# Substitutions in a minibinder against Borrelia anserina p35

The target was immunogenic protein p35 from Borrelia anserina.

Target sequence (possibly one domain): MMGMVESINGLRDILRPHLAVFKAQKEAESAIDNIKEVASQARLRRRFDEAIVKYKALLSNIFVKRDLYSIYHSNAYQDDVSKLAIDLNEIIDAAKSL

Starting binder: SEAAAFFVFVLLERVSDEELDAVIAGMSPRNRRIFEEARRGIREAGDDEEGRRRVNEEAARAILRNPDDADDLPDALEDFLD

In silico complex, binder last:
Amino acid sequence: MMGMVESINGLRDILRPHLAVFKAQKEAESAIDNIKEVASQARLRRRFDEAIVKYKALLSNIFVKRDLYSIYHSNAYQDDVSKLAIDLNEIIDAAKSL
Amino acid sequence: SEAAAFFVFVLLERVSDEELDAVIAGMSPRNRRIFEEARRGIREAGDDEEGRRRVNEEAARAILRNPDDADDLPDALEDFLD
């Protein structure tokens, strides 16, 4: 039922995509900051900022919806968060190749 | 970080008081106090869904406001899960 307490282990599959985003966000910020060529840095910083805007929008859906449990357990929501982690890792790879 | 807001929500709304205490034990005193005050606020709000949402948002904002301790939360969750 809504509002039931879950163990943290029961939430592992929900938490992992968000932990992946957290890690990738930190690493991407660092990799982008290390880029010396100004135009390349600006391009990847824009791509990074766009990814973070999307993540903020996904989180806003959780905080404004009444049925929070079904939203963040949905496969579509989990896939969207995982895609953001993938996008951030691609940004890391691009930044490091420069 | 934006992920911190989600972690705060899960800890305050979906995790037992006992597990919450275990997770926050390794955090700074400031972050522990933020969670303890938020837990009281959730209890006081009860069925008031908007009140509970405000408590969650305030707690997340408070955690993120202090960048020195901002990593406490994801670090504690990774350690606790594994």

Every structure and binding effect described here was computed, not measured.

## Design 1: E13D

Binder Glu13, in helix 1, had no steady contact with the target. The predicted effect of E13D on binding was unfavorable. Asp13 only grazed target Leu68, and binder Arg14 lost its backbone hydrogen bond to target Glu6. Aspartate may have suited the helix less well.

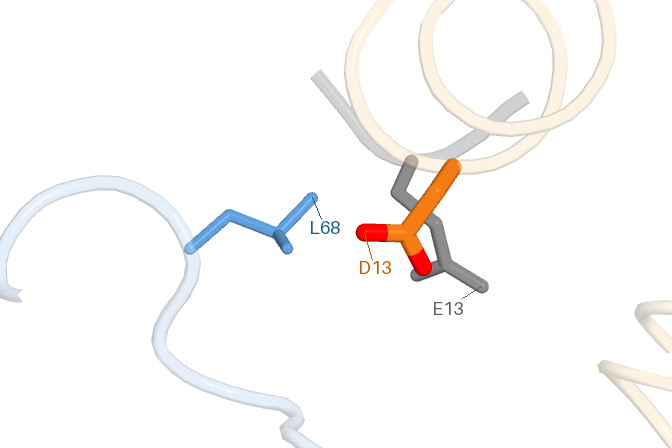
E13D near target Leu68, with the old side chain gray, the new one orange and target residues blue. Dashes in these pictures mark polar contacts in a single prediction; the text counts only contacts that most of the models share.

## Design 2: F9W

Binder Phe9, in helix 1, rested against target Phe63 and Leu68. After F9W, predicted affinity was lower. Trp9 kept both partners and added target Ile62, but binder Ala5 and Arg14 lost contacts. The larger ring may have shifted the helix.

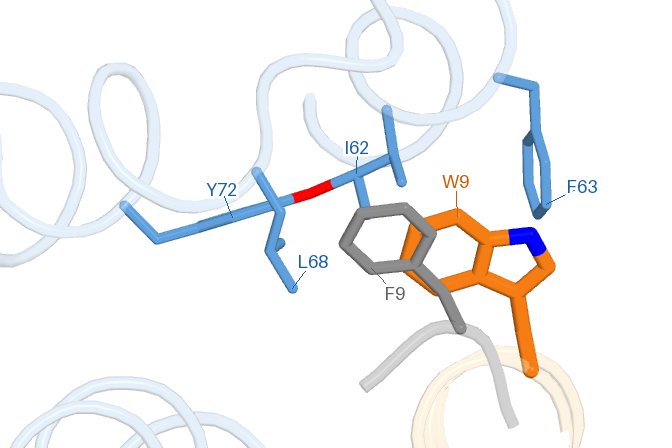
F9W with target Ile62, Phe63, Leu68 and Tyr72.

## Design 3: E2F and F9Q

In helix 1, binder Glu2 lay against target Tyr55, Lys56 and Leu59, forming a salt bridge with the lysine, while Phe9 met target Phe63 and Leu68. Together, E2F and F9Q undermined the modelled interaction. Phe2 kept the packing without the salt bridge, and Gln9 had no steady partner. Either loss could have been responsible.

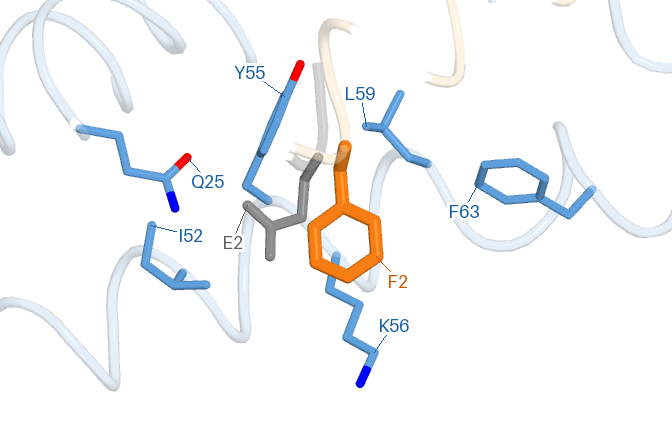
E2F with target residues including Tyr55, Lys56 and Leu59.

## Design 4: F6V and F7W

Binder Phe6, in helix 1, sat among target Ile14, Leu15, His18, Leu59, Ile62 and Tyr72, and Phe7 touched target Leu15, His18 and Leu19. With F6V and F7W, predicted binding fell far below that of the best design so far. The binder could not be placed reliably. Valine may have underfilled the pocket, or tryptophan crowded its edge.

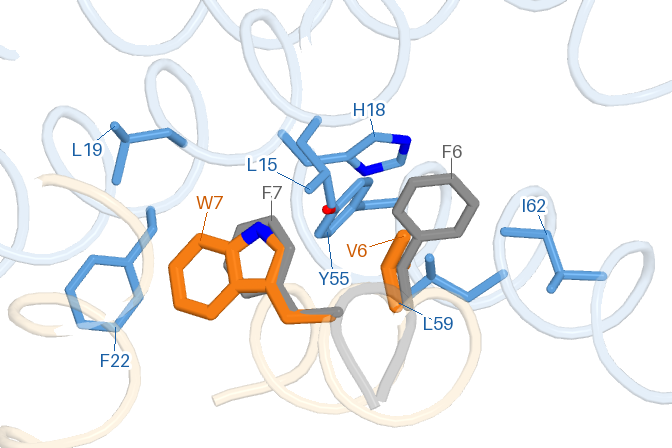
F6V and F7W with target residues including Leu15, His18, Leu19 and Leu59.

## Design 5: E49Q and E78F

Binder Glu49, in helix 4, formed a salt bridge with target Arg66, and Glu78, in helix 5, touched target Leu19. E49Q with E78F had essentially no predicted effect on binding and was not kept. The salt bridge disappeared, and Phe78 met the same leucine. Both substitutions may have mattered little, or they may have cancelled out.

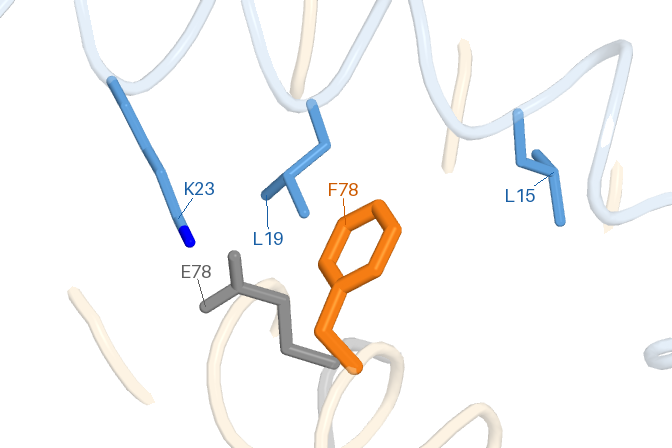
E78F with target Leu15, Leu19 and Lys23.

## Design 6: R14V

Binder Arg14, in helix 1, touched target Tyr69 and hydrogen-bonded to target Tyr72 and, backbone to backbone, Glu6. Computed affinity was lower after R14V. Val14 exchanged these contacts for target Leu68. A short, branched side chain probably offered less reach and fitted the helix poorly.

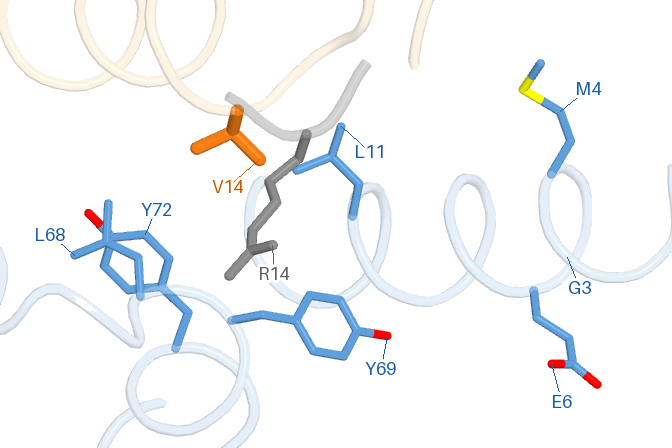
R14V with target residues including Glu6, Leu68, Tyr69 and Tyr72.

## Design 7: F6Q

F6Q replaced the binder ring in the pocket around target Leu15, Leu59 and Ile62. It severely undermined the predicted interaction, and no dependable bound structure emerged. A polar amide was probably a poor filling for this largely hydrophobic site.

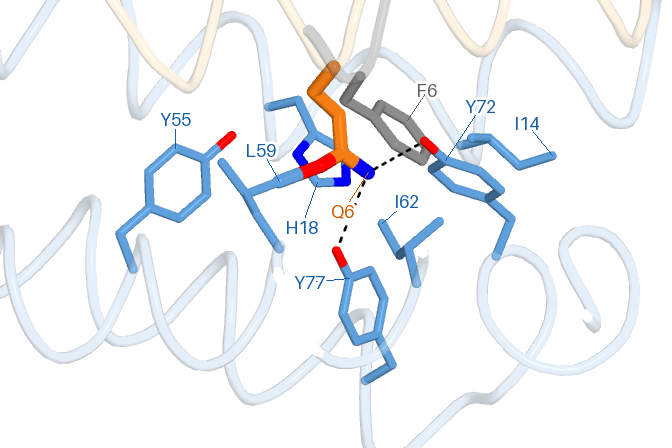
F6Q with target residues including Ile14, His18, Leu59 and Ile62.

## Design 8: R14M

R14M removed the binder arginine that contacted target Glu6, Tyr69 and Tyr72. Modelled binding stayed about level, and the starting binder remained the best design so far. Met14 lay against target Leu11 and Leu68. Taken with valine, this suggested that length or helix compatibility mattered more than charge.

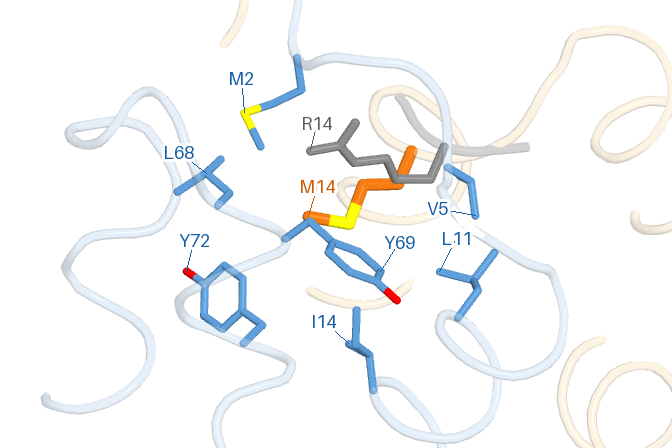
R14M with target residues including Leu11, Leu68, Tyr69 and Tyr72.

## Design 9: F9Y and E19Q

Binder Phe9 touched target Phe63 and Leu68, and Glu19, in helix 2, touched target Ile8. The computed effect of F9Y with E19Q on binding was favorable, and both were carried forward. Tyr9 met target Tyr72, Gln19 brushed target Val5, Glu6 and Leu11, and binder Leu81 gained a backbone hydrogen bond to target Arg16. Removing a negative charge near Glu6 may have helped, as may the new aromatic pairing, but neither substitution was tested alone.

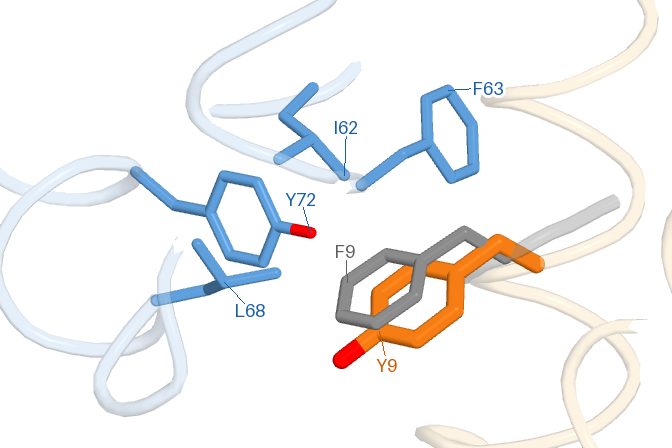
F9Y with target Ile62, Phe63, Leu68 and Tyr72.

## Design 10: Q19Y

Binder Gln19 made only glancing contact with target Val5, Glu6 and Leu11. After Q19Y, predicted affinity was higher, making this the best design so far. Tyr19 lay along target Glu6, Ser7 and Ile8 and hydrogen-bonded to the backbone of Glu6 and Ile8. Binder Arg14 moved its backbone bond to target Val5, and binder Tyr9 left target Tyr72. A ring tipped with a hydroxyl probably suited the exposed backbone of this target loop.

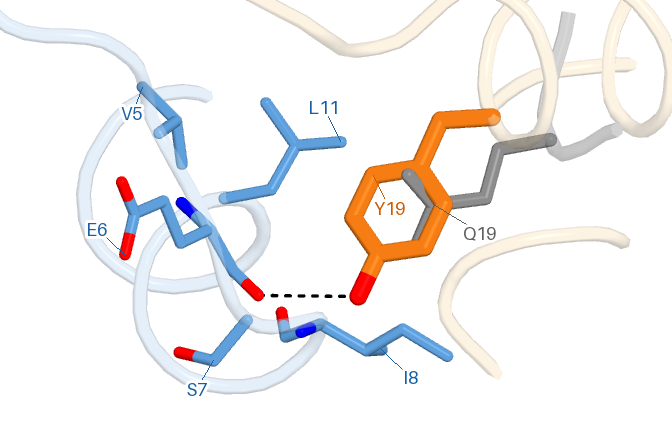
Q19Y with target Val5, Glu6, Ser7, Ile8 and Leu11.

## Design 11: F7H and Y19F

Binder Phe7 now covered target Leu15, His18, Leu19 and Phe22, while Tyr19 bonded to the backbone of target Glu6 and Ile8. F7H with Y19F greatly weakened the modelled interaction, leaving the binder's position uncertain. Added polarity at position 7, the missing hydroxyl at position 19, or both could have been the cause.

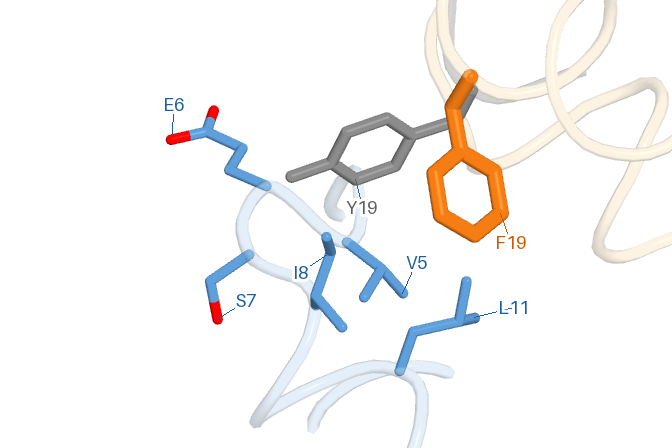
Y19F laid onto the earlier design's pose, with target residues including Glu6, Ser7 and Ile8.

## Design 12: D47G

Binder Asp47 sat in a loop with no steady target partner. After D47G, predicted binding roughly matched the best design so far, and the substitution was dropped. Gly47 also made no lasting contact, which probably explained the indifference.

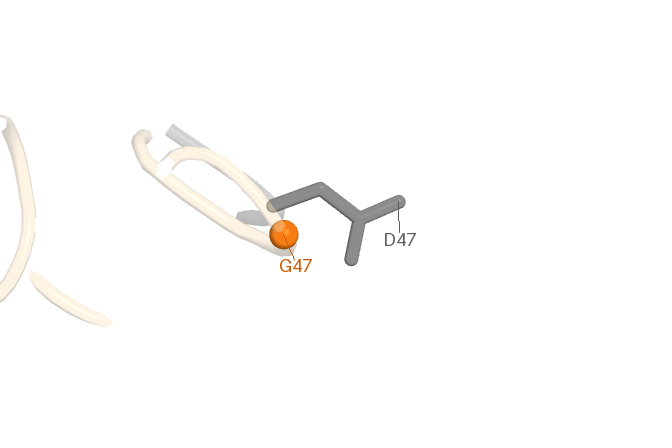
D47G, with no target residue close enough to draw.

## Design 13: F6Y

F6Y added a hydroxyl to the binder ring surrounded by target Ile14, Leu15, His18, Leu59, Ile62 and Tyr72. Its predicted effect on binding was strongly unfavorable, and no trustworthy complex was obtained. Alongside the valine and glutamine designs, this suggested a pocket selective for both shape and nonpolar character.

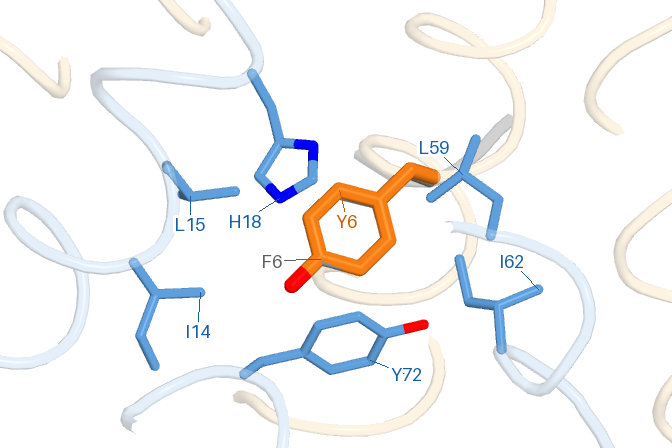
F6Y with target Ile14, Leu15, His18, Leu59, Ile62 and Tyr72.

## Design 14: L81Y

Binder Leu81, in helix 5, nestled against target Leu11, Arg12 and Leu15, with a backbone hydrogen bond to the arginine. Expected affinity was far lower after L81Y. Tyr81 touched Leu11 and Arg12 and bonded to their backbone, but lost Leu15, and binder Tyr19 lost part of its hold on target Glu6 and Ile8. The bulkier residue may have disturbed both patches.

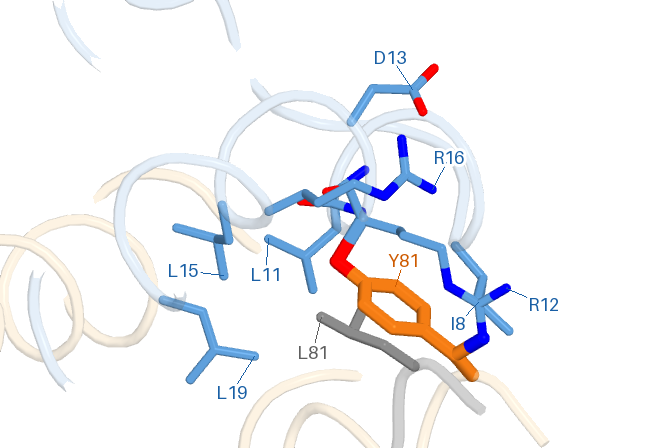
L81Y with target residues including Ile8, Leu11, Arg12 and Leu15.

## Design 15: P74A

Binder Pro74, in helix 5, leaned on target Phe22. P74A reinforced the predicted interaction and was carried forward. Ala74 kept that contact, binder Ala70 joined it, and binder Leu81 and Asp82 gained backbone hydrogen bonds to target Arg16 and Arg12, respectively. Proline interrupts helical hydrogen bonding, so alanine may have let the helix seat more evenly.

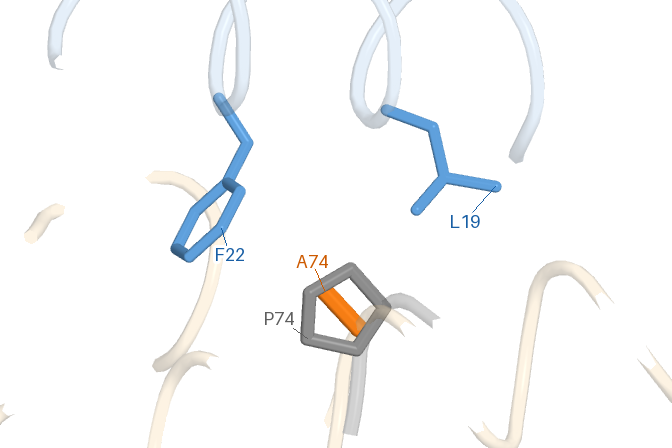
P74A with target Leu19 and Phe22.

## Design 16: L77H

Binder Leu77, in helix 5, only skimmed target Leu15. With L77H, computed binding dropped far below that of the best design so far. His77 pressed against target Leu15 and Leu19, while binder Phe7 lost target His18, Leu19 and Phe22. The polar ring may have displaced Phe7 from its patch.

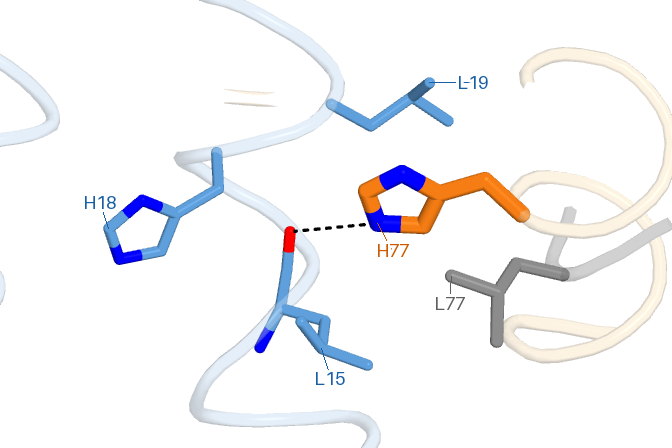
L77H with target Leu15, His18 and Leu19.

## Final design: F9Y, E19Y and P74A

Design 15 was the best overall, with a confidently modelled interface and far better predicted binding than the starting binder.

Final sequence: SEAAAFFVYVLLERVSDEYLDAVIAGMSPRNRRIFEEARRGIREAGDDEEGRRRVNEEAARAILRNPDDADDLADALEDFLD

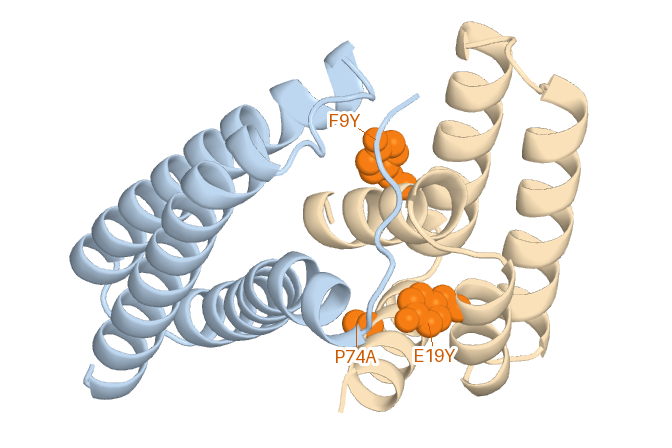
The final complex, with the target pale blue, the binder pale orange and the side chains changed by F9Y, E19Y and P74A as orange spheres.

## What this target wanted from a binder

The predictions favored a hydrophobic center on binder helix 1. Phe6 filled the pocket around target Leu15, Leu59 and Ile62, and every design replacing it fared far worse. Phe7 covered the adjoining patch and also appeared important, although it was never substituted alone.

Around that center, they favored tyrosine at binder position 19, bonding to the backbone of target Glu6 and Ile8. In helix 5, they preferred alanine to proline at position 74, against target Phe22, and leucine at positions 77 and 81. Position 9 accommodated phenylalanine or tyrosine, and position 14 a long side chain such as arginine or methionine. In the final model, binder Glu2, Glu13, Asp71 and Glu78 paired with target Lys56, Arg66, Lys26 and Lys23, respectively, though no design isolated the value of these salt bridges.

The predictions disfavored polar groups at binder positions 6 and 77, bulkier residues at 9 and 81, and short, poor helix formers at 13 and 14. New contacts at a substituted position did not ensure better predicted binding, particularly when binder Phe7 or Tyr19 lost their own.